Shaping a nanobody against glycine cleavage system H protein

The starting design is a nanobody modelled with all three of its binding loops, CDR1 to CDR3, against the glycine cleavage system H protein of Gammaproteobacteria. Nothing was measured: every structure and every effect on binding is a computed prediction.

Target: MSNLPPQLRYTESHSWVIFEDDVLLVGITDYAQNALGDIVFVESPEDGMHYQQGQQIGMIESVKTGSDIYAPVTGKVVDVNEALINSPELINEDPYSAWIYKILPASKVEIEQLLTAKDYLNLINKN

Starting design: EVQLVESGGGVVQPGGSLRLSCVASRITSSLTIMAWYRQTPGNQRDWLATILLINFTTYADSVKGRFTVSRDNAKNTVYLQMNSLRPEDTALYYCRDGVRNYWGQGTLVTVSS

Numbering is sequential along each chain rather than by an antibody scheme, and residues belong to the binder unless marked as the target's. CDR1 lies by target Ile18, Glu20 and Asp21. CDR2 covers the target's N-terminal stretch, Asn3 to Gln7, and hydrogen-bonds to target Asp94, where framework Trp47 also rests. CDR3 meets target Glu20, Leu25, Asn81 and Trp99. Each variant is built from the best design so far and judged against it, and only improvements are carried forward.

What does Ser30Leu + Thr50Arg do? Ser30 in CDR1 grazes target Glu20 and Asp21, while Thr50 in CDR2 hydrogen-bonds to target Asp94.

Prediction: The pair greatly impairs modelled binding, leaving no reliable pose. Arginine might seem a good partner for aspartate, but it may be too long here; the two replacements cannot be judged separately.

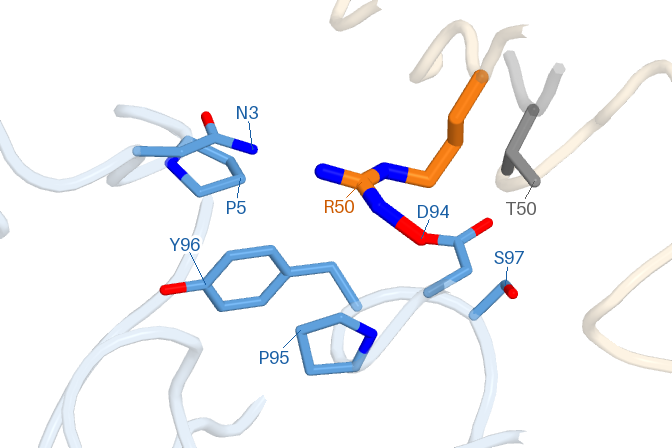
Thr50Arg, with the old side chain gray and the new one orange, near target Asp94, Tyr96 and Ser97 in blue. These views use one predicted model apiece and draw its polar contacts as dashes; the text goes by what most predictions agree on, which may be fewer bonds.

How does Thr50Ile fare? It keeps threonine's branched shape and removes the hydroxyl that meets target Asp94.

Prediction: This variant is expected to be a much weaker binder, and it cannot be placed with confidence. Both results at this position suggest that the target's carboxylate needs a small hydrogen-bond donor.

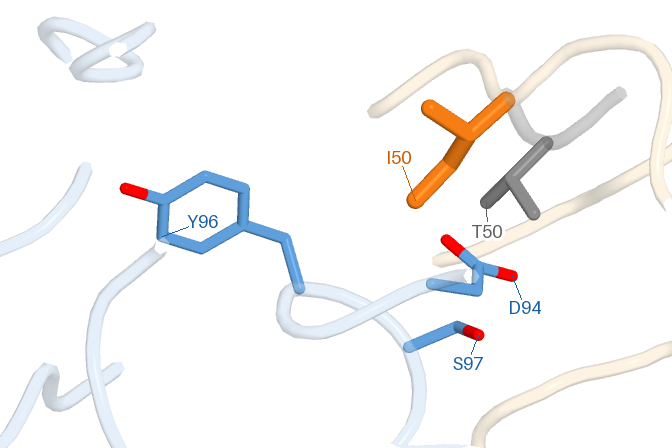
Thr50Ile beside target Asp94, Tyr96 and Ser97.

What about Ile54Leu + Phe56Leu in CDR2? Ile54 rests on target Gln7, and Phe56 spans target Asn3, Leu4, Pro5 and Pro6.

Prediction: The pair is predicted to impair binding severely, and no dependable pose emerges. Aromatic rings stack well on prolines, so losing the ring is a plausible cause, though Leu54 may contribute.

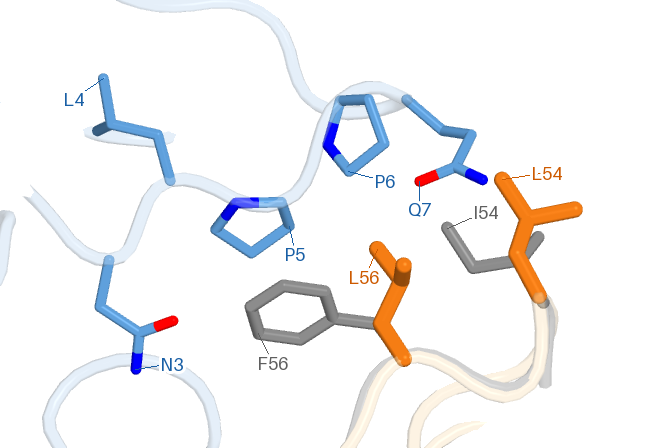
Ile54Leu + Phe56Leu overlaid on the earlier pose, along target Asn3 to Gln7.

What follows from Ser29Pro? This CDR1 serine hydrogen-bonds to target Asp21.

Prediction: A much weaker binder is expected. Pro29 makes no consistent contact, and Thr32 loses its packing against target Glu20. Gains elsewhere, including a salt bridge from Arg100 to target Asp21, do not compensate. Proline's constrained backbone may distort the loop.

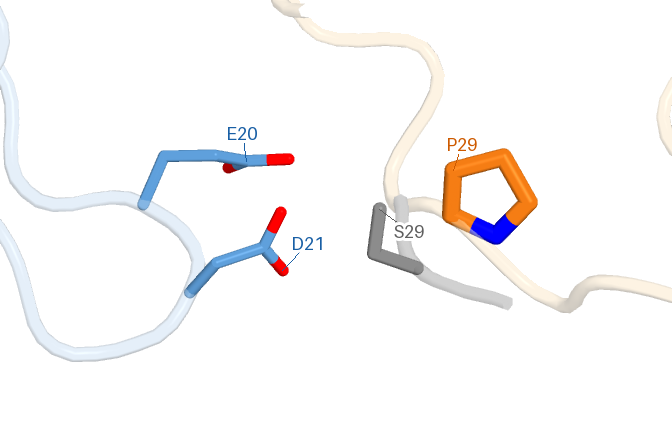
Ser29Pro near target Glu20 and Asp21.

How does the design respond to Ser30Asp + Ile33Lys in CDR1? Ser30 lies at the edge of target Glu20 and Asp21, and Ile33 sits against target Ser97.

Prediction: These replacements sharply impair computed binding, and the pose becomes uncertain. Aspartate could be repelled by its acidic neighbours, lysine could bury a charge, or both.

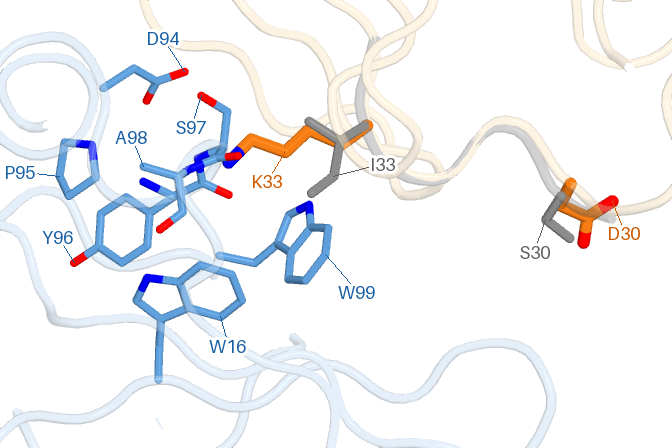
Ser30Asp + Ile33Lys overlaid on the earlier pose, with target Trp16, Ser97 and Trp99.

What does Phe56Met do? A flexible hydrophobic chain replaces the ring lying across target Asn3 to Pro6.

Prediction: The variant is expected to be a far weaker binder, with no trustworthy pose. Hydrophobic character alone seems insufficient on this proline-rich patch, which probably favors a flat, rigid face.

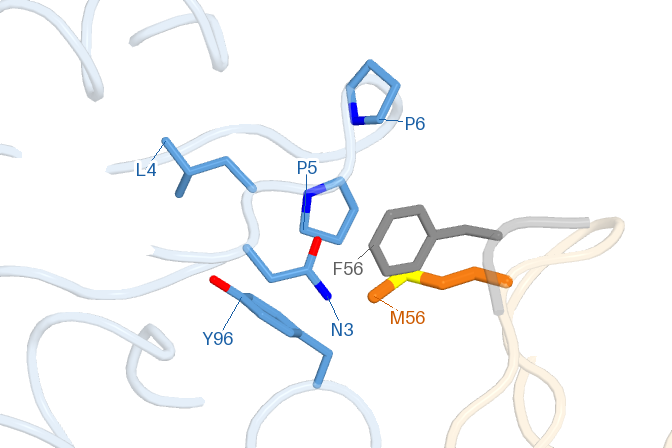
Phe56Met with target Asn3 to Pro6 and Tyr96.

What happens with Val99Ala? This CDR3 valine leans on target Leu25.

Prediction: The replacement is predicted to improve binding and is carried forward. Ala99 gives up that packing, while its backbone hydrogen-bonds to target Lys102. A smaller side chain may let the main chain settle more comfortably against the target.

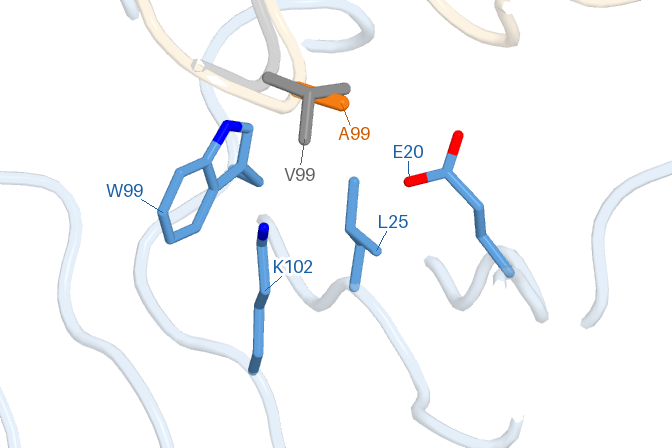
Val99Ala among target Glu20, Leu25, Trp99 and Lys102.

And Gly98Ala, next door? The glycine backbone hydrogen-bonds to target Trp99.

Prediction: A stronger binder is expected, so Ala98 joins Ala99 in the best design so far. The backbone bond persists, and Ser29 loses its bond to target Asp21. These contacts do not explain the gain; alanine may simply steady the loop.

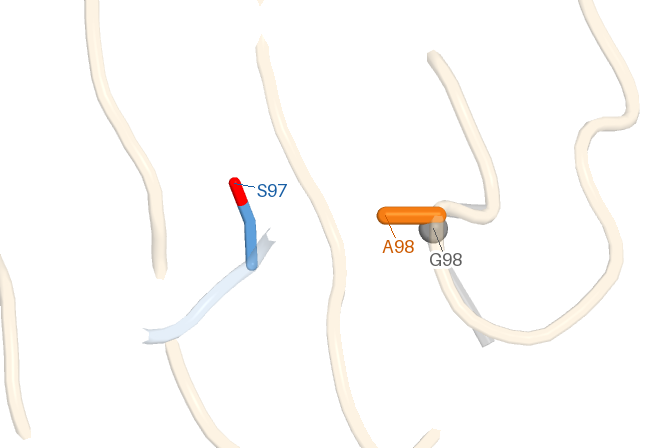
Gly98Ala beside target Ser97.

What does Ser30Lys bring? In the best design so far, Ser30 hydrogen-bonds to target Asp21 through both backbone and side chain.

Prediction: It is predicted to impair binding greatly. Lys30 loses both bonds and only brushes target Glu20. Complementary charge apparently cannot make up for a long side chain that fits poorly.

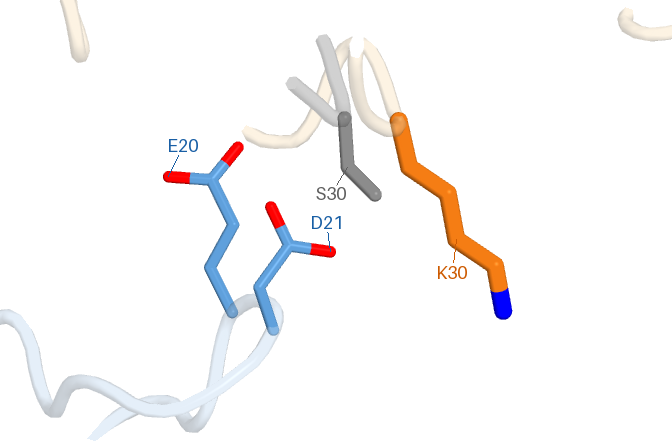
Ser30Lys near target Glu20 and Asp21.

How does Arg96Pro fare? This CDR3 arginine has only glancing contact with target Ala83 and Leu90.

Prediction: The result is expected to be a much weaker binder, without a reliable pose. Such light contacts hardly explain the loss. Proline, which lacks a backbone amide hydrogen, may disrupt the base of the loop.

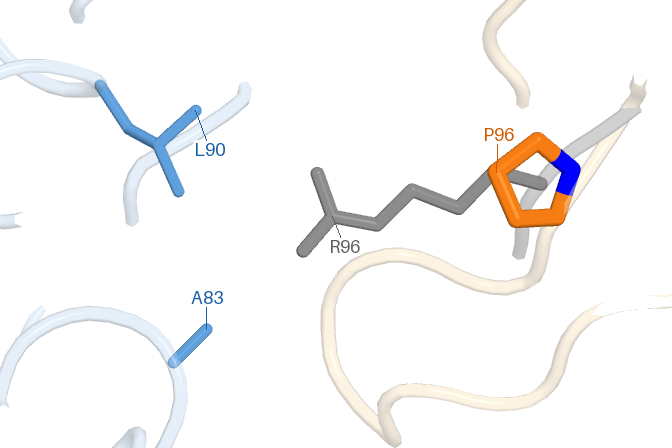
Arg96Pro overlaid on the earlier pose, near target Ala83 and Leu90.

What about Ser30Arg? It offers a guanidinium group where serine bonds to target Asp21.

Prediction: This heavily impairs modelled binding. Arg30 merely skims target Glu20, although Ser29 and Arg100 both pick up contacts with target Asp21. As with lysine, size is a likely problem.

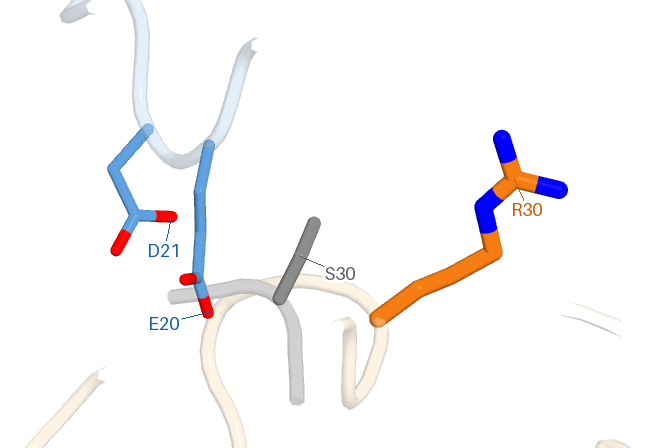
Ser30Arg beside target Glu20 and Asp21.

What comes of Leu52Val + Ile54Val? In CDR2, Leu52 rests on target Pro5 and Ile54 on target Gln7.

Prediction: Binding is expected to stay about the same, and the pair is not kept. Both valines touch the target only lightly. Ile33 gains packing against target Ile18, Trp47 bonds to target Asp94, and Ser29 gains a bond to target Asp21 as Ser30 loses one. These shifts may offset the looser packing.

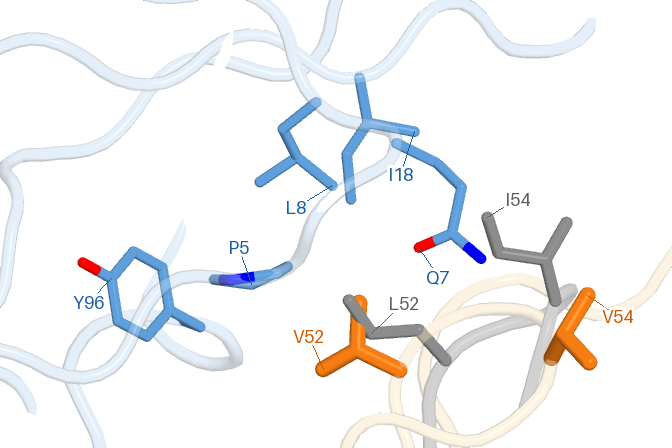
Leu52Val + Ile54Val with target Pro5, Gln7, Leu8, Ile18 and Tyr96.

What does Ser30Arg + Asn101Asp do? Ser30 hydrogen-bonds to target Asp21, and Asn101 in CDR3 to target Asn81.

Prediction: A far weaker binder is expected, and its placement is uncertain. Ser30Arg alone already causes a large predicted loss, so this says little about Asp101.

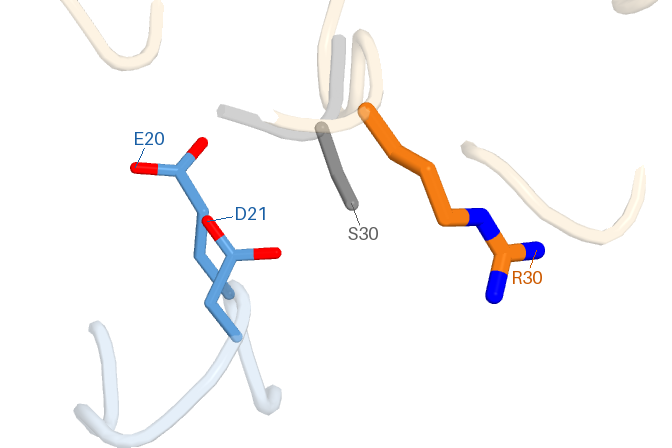
Ser30Arg overlaid on the earlier pose, by target Glu20 and Asp21.

How does Ile54Gly + Phe56Trp turn out? Ile54 lies against target Gln7, and Phe56 now covers target Leu4, Pro5 and Pro6.

Prediction: The pair is predicted to improve binding, and both replacements are kept. Trp56 contacts target Asn3, Pro5, Pro6 and Tyr96. Gly54 scarcely reaches target Gln7, but Leu52 now packs against that residue and the Leu53 backbone bonds to it. Side-chain bonds from Ser30 to target Asp21 and from Thr58 to target Asp94 disappear. The larger ring may cover the patch better while glycine lets the loop adjust, though neither can be credited alone.

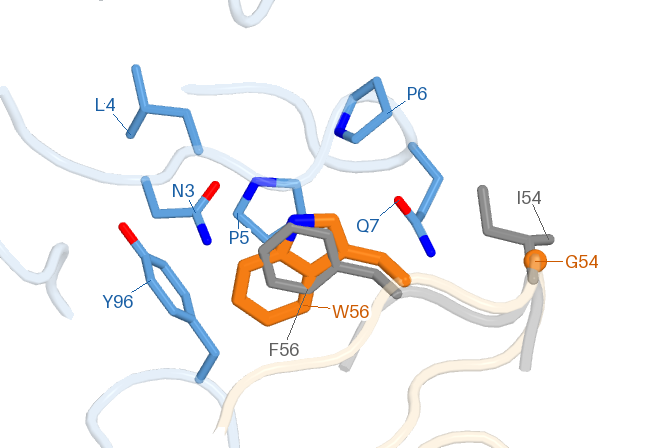
Ile54Gly + Phe56Trp with target Asn3 to Gln7 and Tyr96.

What follows from Thr32Asn + Trp56Lys? Thr32 in CDR1 packs against target Ile18 and Glu20 and bonds to the latter; Trp56 covers target Asn3, Pro5, Pro6 and Tyr96.

Prediction: Together they drastically impair computed binding, with no convincing pose. Losing the ring is a likely contributor, given Phe56Met, but Asn32 may also pack less well.

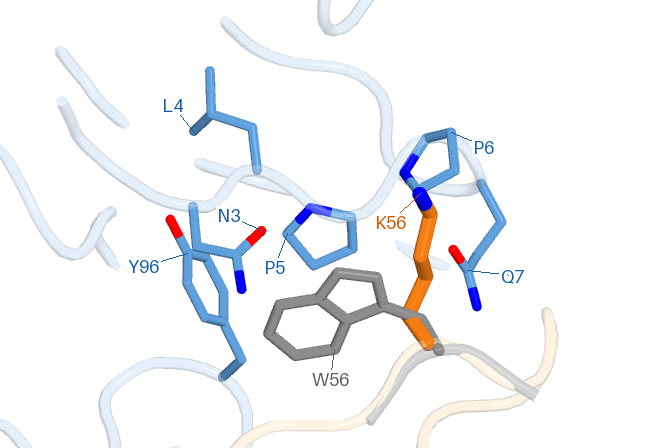
Trp56Lys overlaid on the earlier pose, with target Asn3 to Gln7 and Tyr96.

What does Thr32Ile do? It enlarges the side chain lying on target Ile18 and removes the hydroxyl facing target Glu20.

Prediction: Modelled binding is essentially unchanged, so Thr32 stays. Ile32 packs against target Ile18, Glu20 and Leu25, and Ser30 gains bonds to target Glu20 and Asp21. Meanwhile Arg100 loses its salt bridge, and Leu52 and Leu53 release target Gln7. Gains and losses appear to cancel.

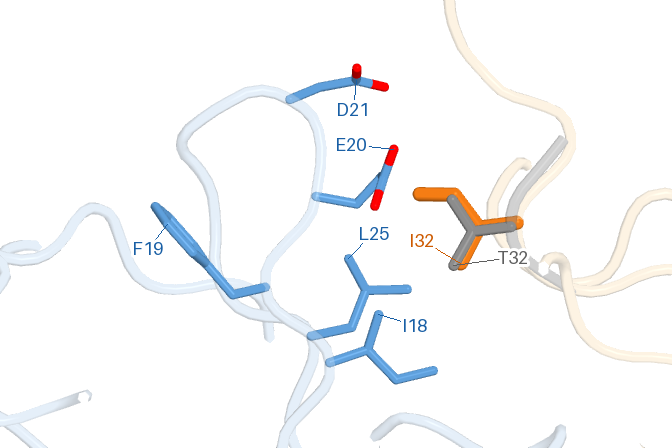
Thr32Ile among target Ile18, Glu20, Asp21 and Leu25.

How does Trp56Asp fare? A short acidic group replaces the ring over target Asn3, Pro5, Pro6 and Tyr96.

Prediction: The variant is expected to be a weaker binder. Asp56 still meets both prolines and bonds to the backbone of target Gln7, but loses target Asn3 and Tyr96. Leu52 shifts to target Leu8 and Tyr96, and Leu53 loses its backbone bond. The new polar contact probably repays only part of the ring's contribution.

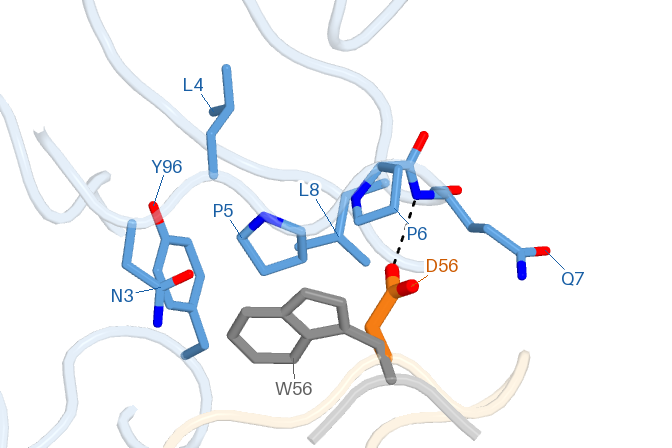
Trp56Asp with target Asn3 to Leu8 and Tyr96.

What happens with Gly54Asp + Thr58Ser? These CDR2 residues only graze target Gln7 and Asp94, respectively.

Prediction: The pair is predicted to impair binding. Asp54 packs against target Gln7 and hydrogen-bonds to it, but the Leu53 backbone bond to that residue is lost, and Ser58 just brushes target Asn3. Exchanging a backbone bond for a side-chain bond may be unfavorable, although Ser58 could share the responsibility.

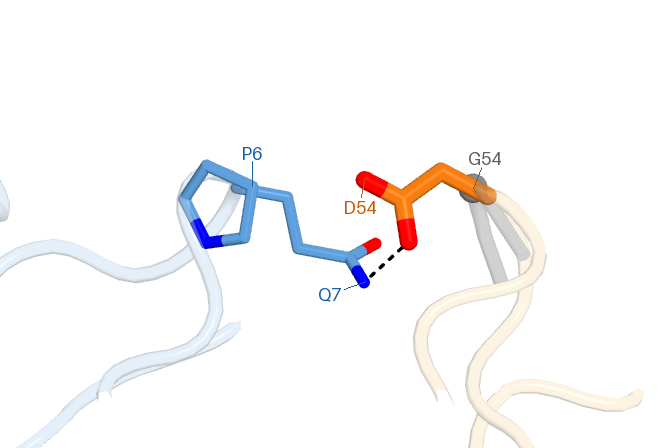
Gly54Asp beside target Pro6 and Gln7.

The best design overall carries Ile54Gly + Phe56Trp + Gly98Ala + Val99Ala. Its interface is modelled with confidence, and it is expected to be a much stronger binder than the starting design.

Final design: EVQLVESGGGVVQPGGSLRLSCVASRITSSLTIMAWYRQTPGNQRDWLATILLGNWTTYADSVKGRFTVSRDNAKNTVYLQMNSLRPEDTALYYCRDAARNYWGQGTLVTVSS

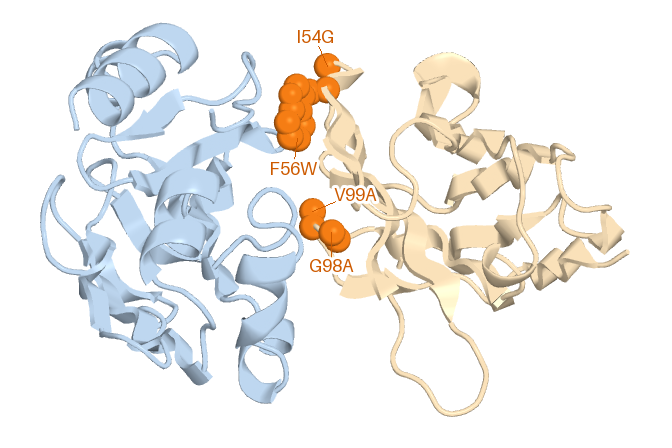
The whole final complex, with the target pale blue, the binder pale orange and the side chains that differ from the start as orange spheres.

The predictions favor an aromatic face at binder position 56 over target Pro5 and Pro6, with tryptophan accompanied by Gly54 the best combination tried. They favor a small hydrogen-bond donor at position 50 for target Asp94, and alanines at 98 and 99, whose backbones engage target Trp99 and Lys102. Position 32 accepts threonine or isoleucine against target Ile18 and Glu20. Packing by Ile33, Trp47 and Leu52, hydrogen bonds from Leu53 and Asn101, and the Arg100 salt bridge to target Glu20 complete the modelled interface, though none of these residues is replaced on its own.

The predictions argue against proline at 29 or 96, bulkier residues at 50 and non-aromatic residues at 56. They also favor keeping the small serine at 30: even beside the target's acidic Glu20 and Asp21, long positive side chains there are predicted to impair binding greatly.